# Reading a nanobody interface on a tetratricopeptide repeat protein

The target, a tetratricopeptide repeat protein from Saccharophagus degradans: MNNRIIFSVLLMLSSVCFAQSDFDRAEHLRMKKDYEEAIKHYYIAFESGSPEAAHWLGAFYYDGVGVPKNAAVAGAYFYAAANAGVVGSMVYLANMHISGNGVSKNCKKAEEWIRKFSNGSMPLAWVEQIADCKEKI

The starting binder, a nanobody: QVQLQESGGGLVQPGGSLRLSCAASGSVFLIAGIGWYRQVPGKERELVATIYSNGRTLFADSARGRFTISRGNAKNTVYLQMNNLKPEDTAVYYCWSRSYLSPVPDTWGQGTQVTVSS

Computed backbone of the complex, before any changes:
């Protein structure tokens, strides 16, 4: 019984280690502008539990760097990363829900993401954008 | 926008130490990673060390065990502590940052010269 728990913990630790190794390789490849290969390693890191890798996959699809642009695919990756606490993905989702780009326009969902990365407050920089979003529905 | 300002370079004897500082300003909560690259004339820039917003660090093999990277109290300043410096560490050191909102464009400092002379 304890051996199964210890074995499961070791497997989890091993998965986190592999995710970080592939993430680091992806970062090196990106710096060399080898975006297609970097994306492959971000994907391996994502499959091994890296929410930061999900964020960067989302960003690459959002801008169409190394892959054809696809805002809907980007949104799916951003949701995976944002639900795991990646602030950058929350910012992307807020903007995407304000504009309806890759996800449905949803001013309330955008506001929820903004409050989440702002500890419950609505920063002044976002007040006008949310007001405009609600007015144009 | 993020702006980066390096300091702390200079001339040092082999075996000596230097501490580089990188002060970031602007939209600093969007920094996903900040760190250091170096460049020897006629060669490509190479990674030295990076610290990510989640606290993870990444080191080049040449830096591992001799260099450390850390954040200041306000999280707007990153320090590279370089110990047991060797002539091979002579280069221009660039502070570098990556924004969460940019998969490709990065922000670079102007560079600071480190010279290790025997």
């Amino acid at each position: 019984m304890n051996n199964r728990i210890i074995f499961s913990v070791l497997l989890m630790l091993s998965s986190v280690c592999f995710a970080q190794s592939d993430f680091d390789r992806a970062e090196h490849l990106r710096m060399k502008k080898d975006y297609e290969e970097a994306i492959k390693h971000y994907y391996i890191a994502f499959e091994s539990g890296s929410p930061e890798a999900a964020h960067w996959l989302g960003a690459f699809y959002y801008d169409g760097v190394g892959v054809p642009k696809n805002a809907a695919v980007a949104g799916a990756y951003f949701y995976a990363a944002a639900n795991a606490g990646v602030v950058g993905s929350m910012v992307y989702l807020a903007n995407m829900h304000i504009s309806g780009n890759g996800v449905s326009k949803n001013c309330k969902k955008a506001e929820e993401w903004i409050r989440k990365f702002s500890n419950g407050s609505m920063p002044l920089a976002w007040v006008e954008q949310i007001a405009d979003c609600k007015e144009k529905i | 926008q993020v702006q980066l300002q390096e300091s702390g370079g200079g001339l040092v004897q082999p075996g000596g130490s230097l501490r580089l500082s990188c002060a970031a300003s602007g939209s600093v909560f969007l920094i996903a990673g900040i760190g250091w690259y170096r460049q020897v004339p006629g060669k490509e820039r190479e990674l030295v060390a990076t610290i990510y917003s989640n606290g993870r660090t990444l080191f080049a093999d040449s830096a591992r065990g001799r260099f450390t990277i850390s954040r200041g109290n306000a999280k707007n300043t990153v320090y590279l502590q370089m110990n047991n410096l060797k002539p091979e560490d002579t280069a221009v050191y660039y502070c570098w940052s990556r924004s969460y909102l940019s998969p490709v464009p990065d922000t670079w400092g102007q560079g600071t010269q480190v010279t290790v002379s025997s």

The site is mostly helical. It runs from the target's Gln20 to Tyr42, continues through Glu52, His55 and Trp56 to Val65, and includes the stretch from Val86 to Tyr92. The nanobody meets it with its binding loops, the CDRs, and some framework residues. Numbering is sequential along each chain, not by an antibody scheme.

All structures here come from modelling, and their effects on binding are predicted, not measured. Each variant changes the incumbent, the best design so far, and is compared with it.

## Leu58 to Thr, Tyr100 to Phe, Leu101 to Val

Problem: In CDR2, Leu58 rests against the target's Asp24. In CDR3, Tyr100 contacts the target's His55, Trp56, Val86 and Gly88, and Leu101 its Val91 and Tyr92. What happens when all three are trimmed?

Solution: The variant ranks far lower. Modelling finds no reliable pose, and the three effects cannot be separated.

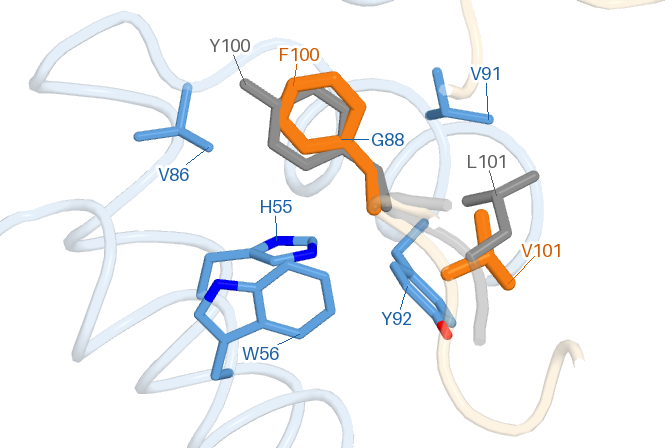
Tyr100 to Phe and Leu101 to Val, overlaid on the earlier pose near target His55, Trp56 and Tyr92, with old side chains gray, new ones orange and target residues blue. In every panel, a dashed line is a polar contact in that particular model; the text counts only contacts that most of the models share.

## Tyr52 to Asn, Leu101 to Tyr

Problem: Tyr52 in CDR2 lies against target Phe23 and Glu27, hydrogen-bonding to the latter. Can it give up its ring while Leu101 acquires one?

Solution: This variant is expected to be a much weaker binder. Its placement is uncertain, and either change could be responsible.

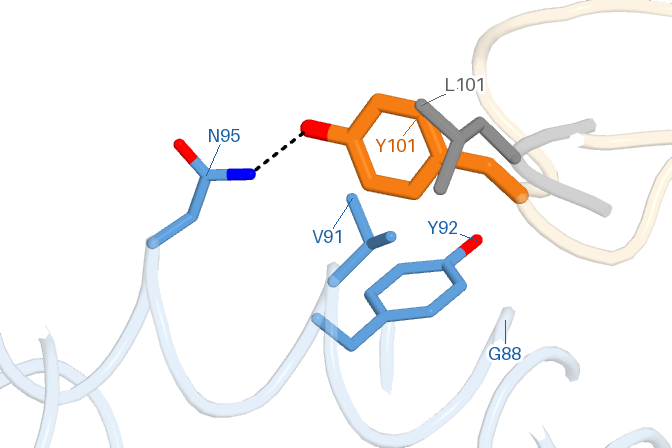
Leu101 to Tyr beside target Val91, Tyr92 and Asn95.

## Leu101 to Phe

Problem: Besides its side-chain contacts, Leu101 hydrogen-bonds through its backbone to target Tyr92. How does a larger hydrophobic residue fare here?

Solution: Phenylalanine ranks far worse, with no dependable pose. Hydrophobicity alone seems insufficient; a flat, rigid ring may not fit where leucine does.

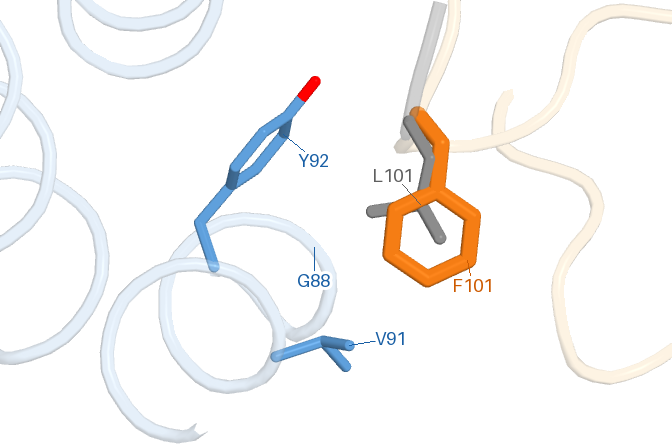
Leu101 to Phe beside target Gly88, Val91 and Tyr92.

## Leu101 to Arg

Problem: What if a long, flexible, charged side chain replaces leucine against target Val91 and Tyr92?

Solution: The variant is predicted to bind far more weakly, and no convincing complex emerges. A charge probably suits this largely nonpolar patch poorly.

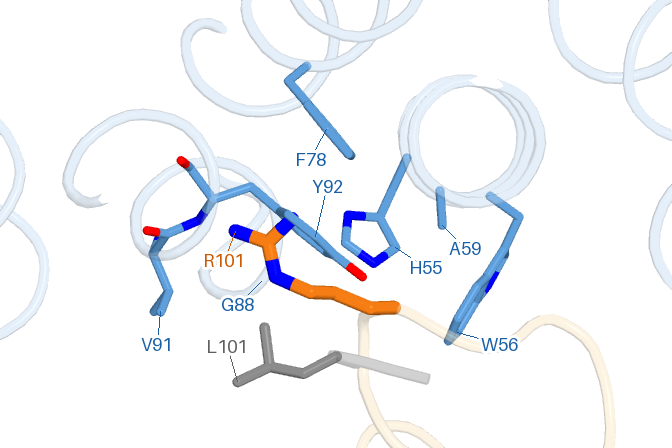
Leu101 to Arg, overlaid on the earlier pose near target Trp56, Val91 and Tyr92.

## Leu58 to Phe, Ser99 to Asp, Tyr100 to His

Problem: Leu58 touches target Asp24, Ser99 in CDR3 only grazes target Trp56, and Tyr100 sits against that same tryptophan. What do two different rings and a negative charge bring?

Solution: Together they rank far lower. Without a trustworthy pose, no single cause stands out.

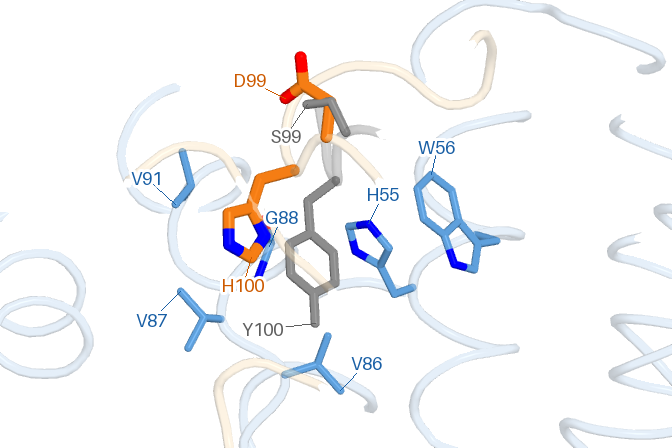
Tyr100 to His and Ser99 to Asp near target His55, Trp56 and Val86.

## Val104 to Pro

Problem: Val104 in CDR3 nestles against target Tyr35 and Val65. Will proline, similar in size, serve?

Solution: The result is expected to be a much weaker binder. Pro104 makes no lasting contact, the binder's Pro103 leaves target Ala59 and Phe60, and the backbone bond to target Tyr92 passes from Leu101 to Ser102. Proline's constrained backbone probably reshapes the loop.

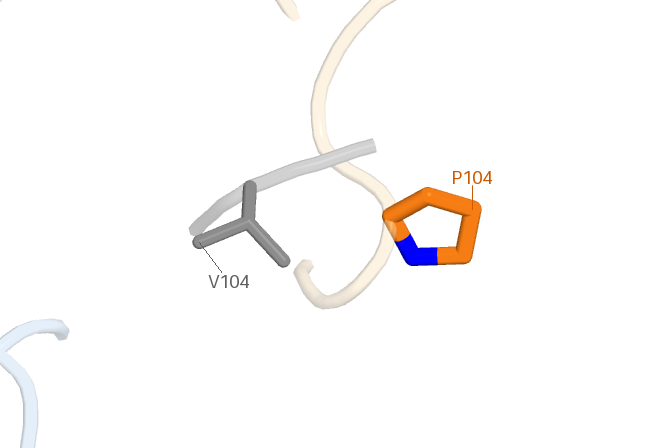
Val104 to Pro, with the old binder overlaid on the new pose and no target residue near enough to draw.

## Asn54 to Lys, Ser99 to Trp

Problem: Asn54 in CDR2 hydrogen-bonds to target Glu52, while Ser99 hardly reaches target Trp56. What comes of a positive charge at the first and bulk at the second?

Solution: The pair ranks far worse. Lysine could in principle pair with glutamate, but no reliable pose shows it, and either change may be at fault.

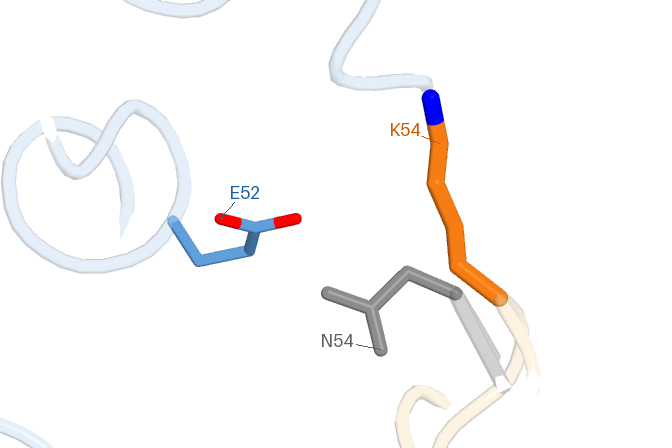
Asn54 to Lys, overlaid on the earlier pose beside target Glu52.

## Arg98 to Ser, Tyr100 to Leu, Asp106 to Arg

Problem: In CDR3, Arg98 forms a salt bridge with target Glu27, and Asp106 forms one with target Arg30. What follows if both change and Tyr100 loses its ring beside target Trp56?

Solution: The variant is predicted to bind far more weakly, with its position unresolved. Removing both charge pairs is a plausible cause, though Leu100 may contribute.

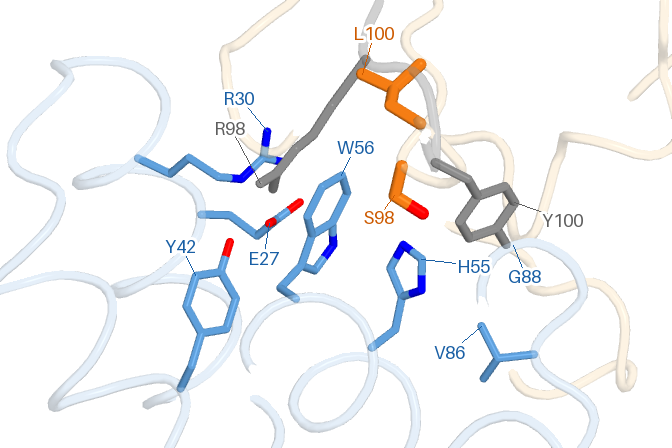
Tyr100 to Leu and Arg98 to Ser near target Glu27, Arg30 and Trp56.

## Arg56 to Lys, Tyr100 to Arg, Leu101 to Ile

Problem: Arg56 in CDR2 touches target Gln20 and forms a salt bridge with Asp24. How do conservative changes here and at Leu101, by target Val91, combine with a charge replacing Tyr100, by target His55?

Solution: They rank far lower and yield no credible pose. None is tested alone, so the cause stays open.

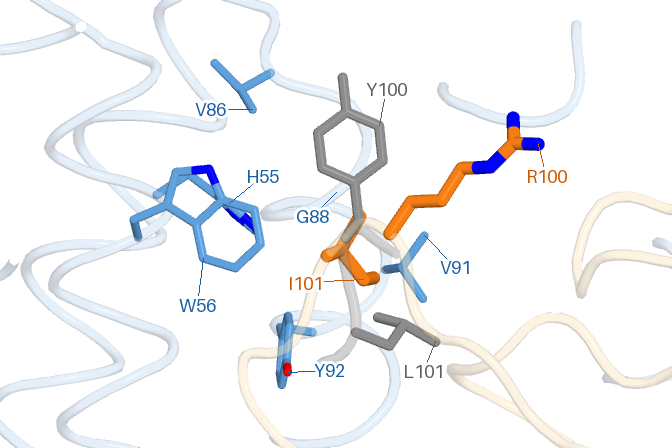
Leu101 to Ile and Tyr100 to Arg near target His55, Trp56, Val91 and Tyr92.

## Asn54 to His, Leu58 to Asn, Tyr100 to Trp

Problem: Asn54 bonds to target Glu52, Leu58 touches target Asp24, and Tyr100 spans target His55, Trp56, Val86 and Gly88. What do two new rings and an amide do?

Solution: This variant is expected to be a much stronger binder and becomes the incumbent. Trp100 keeps tyrosine's contacts, including a backbone bond to target His55, and also reaches Glu52. His54 both bonds to and rests on that glutamate, and Asn58 still touches target Asp24.

Elsewhere, the binder's Phe29 meets target Val87 and its Glu44 pairs with target Lys32, while its Tyr52 loses target Glu27. A broader ring at 100 and a polar neighbour for the aspartate may both help, but the credit belongs to the set.

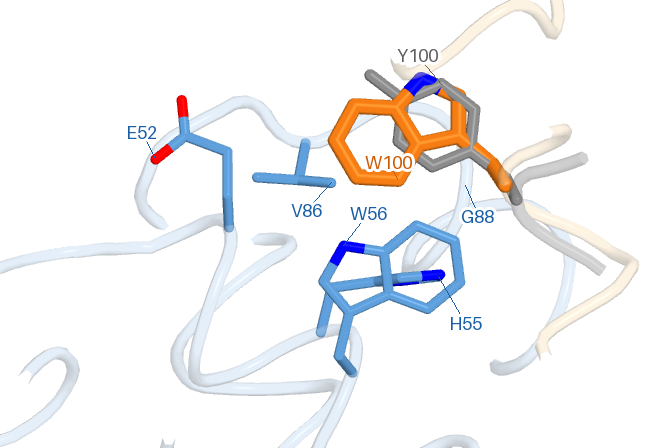
Tyr100 to Trp among target Glu52, His55, Trp56, Val86 and Gly88.

## Trp100 to Gln

Problem: Trp100 now covers the target from Glu52 across to Gly88. Can a slimmer, polar side chain stand in?

Solution: Glutamine ranks far worse. It keeps the backbone bond to target His55, touches Val87 and bonds to the backbone of Gly88, but loses the packing on Glu52, His55, Trp56 and Val86. The binder's Arg56 also loses its salt bridge. One added hydrogen bond apparently cannot replace the broad ring surface.

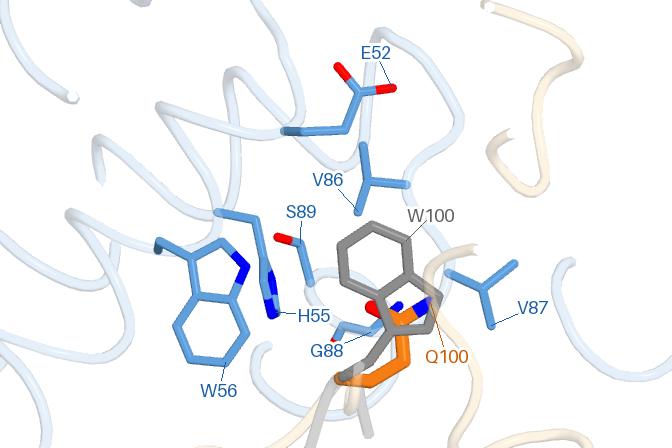
Trp100 to Gln near target Glu52, His55, Trp56, Val87 and Gly88.

## Phe29 to Ser

Problem: Phe29 in CDR1 leans on target Val87. What does a small, polar residue do there?

Solution: The variant is predicted to bind more tightly and takes over as incumbent. Ser29 has no persistent target contact, so the contacts do not explain the gain.

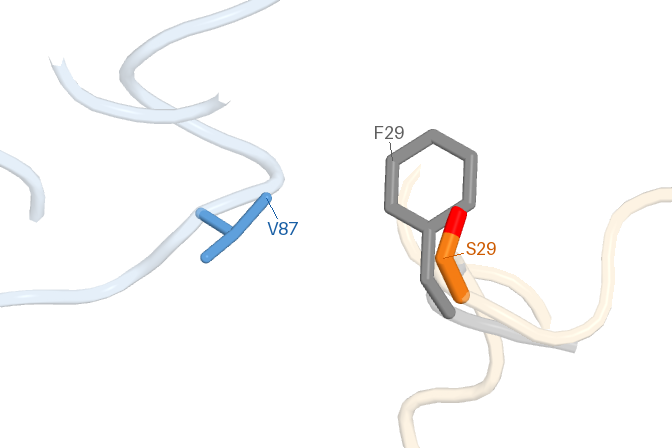
Phe29 to Ser near target Val87.

## Arg98 to Asn

Problem: Arg98 pairs with target Glu27 and lies against Trp56 and Arg30, close to the latter's like charge. Is a short, neutral residue preferable?

Solution: Asparagine ranks far lower. It only brushes those three residues, and small gains elsewhere, such as the binder's Trp96 on target Met31, do not compensate. Arginine's reach and salt bridge seem to outweigh any repulsion.

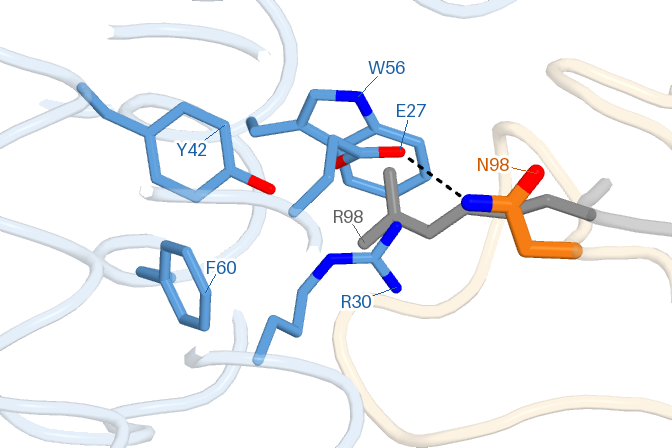
Arg98 to Asn near target Glu27, Arg30 and Trp56.

## Tyr52 to Val

Problem: In the incumbent, Tyr52 touches only target Phe23. Is a small hydrophobic residue enough?

Solution: The variant is expected to be a weaker binder. Val52 holds no steady contact, and the binder's Arg98 stops packing against target Glu27. Valine is probably too short to replace the meeting of two rings.

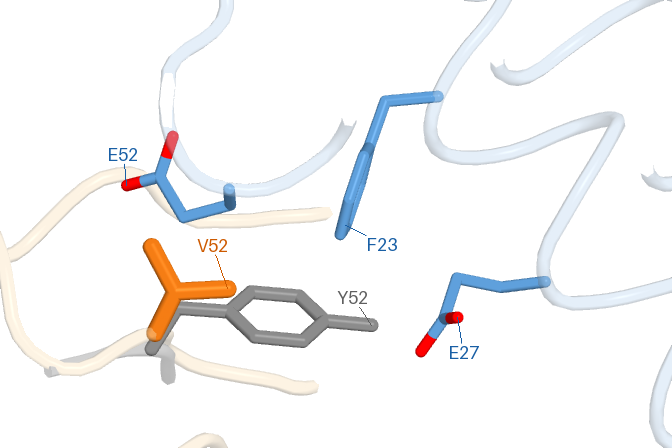
Tyr52 to Val near target Phe23 and Glu27.

## His54 to Asn, Pro105 to Arg

Problem: His54 bonds to and rests on target Glu52, whereas Pro105 in CDR3 makes no lasting contact. What happens when asparagine returns and the proline gives way?

Solution: The variant ranks higher and becomes the incumbent. Asn54 keeps the hydrogen bond, and Arg105 makes no steady contact. The binder's Trp96 gains target Met31 and Leu101 regains its backbone bond to target Tyr92, although Arg98 packs less on target Glu27. Removing proline may let the loop settle, but neither change is isolated.

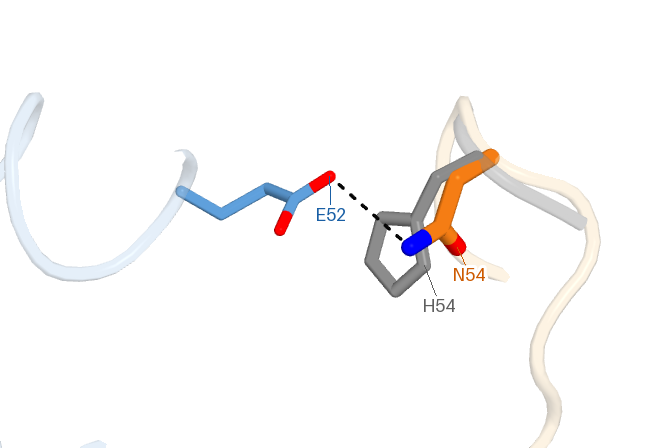
His54 to Asn beside target Glu52.

## The resulting design

The best design overall is this last incumbent: QVQLQESGGGLVQPGGSLRLSCAASGSVSLIAGIGWYRQVPGKERELVATIYSNGRTNFADSARGRFTISRGNAKNTVYLQMNNLKPEDTAVYYCWSRSWLSPVRDTWGQGTQVTVSS

It carries Phe29 to Ser, Leu58 to Asn, Tyr100 to Trp and Pro105 to Arg. It ranks far better than the start, and its interface is modelled with confidence.

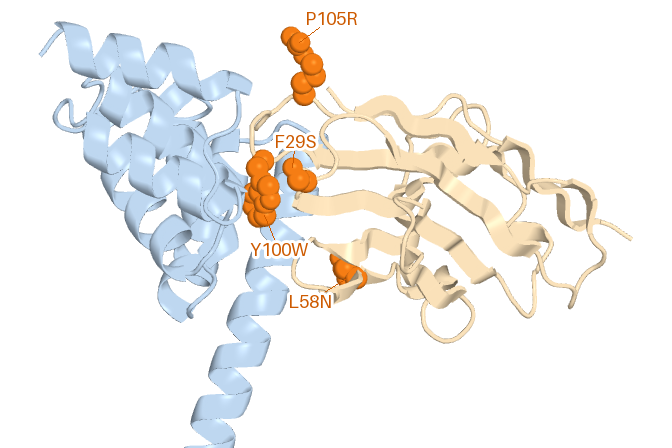
The whole final complex, with the target pale blue, the binder pale orange and side chains differing from the start as orange spheres.

## What this target wants

The predictions favor an interface carried mainly by CDR3. They favor a broad aromatic ring, tryptophan, at binder position 100 against target His55 and Trp56, leucine at 101 against target Val91 and Tyr92, and valine at 104 against target Tyr35 and Val65. Position 98 appears to need a long, positive side chain reaching target Glu27.

In CDR2, they favor an aromatic residue at 52 against target Phe23. The best design also keeps a hydrogen-bond donor at 54 for target Glu52, and salt bridges from Arg56 to target Asp24 and from Asp106 to target Arg30, though none of these is tested alone.

The predictions argue against phenylalanine or arginine at 101, proline at 104, and smaller side chains like those tried at 52, 98 and 100. At 29 they prefer serine to phenylalanine, so not every contact is worth keeping.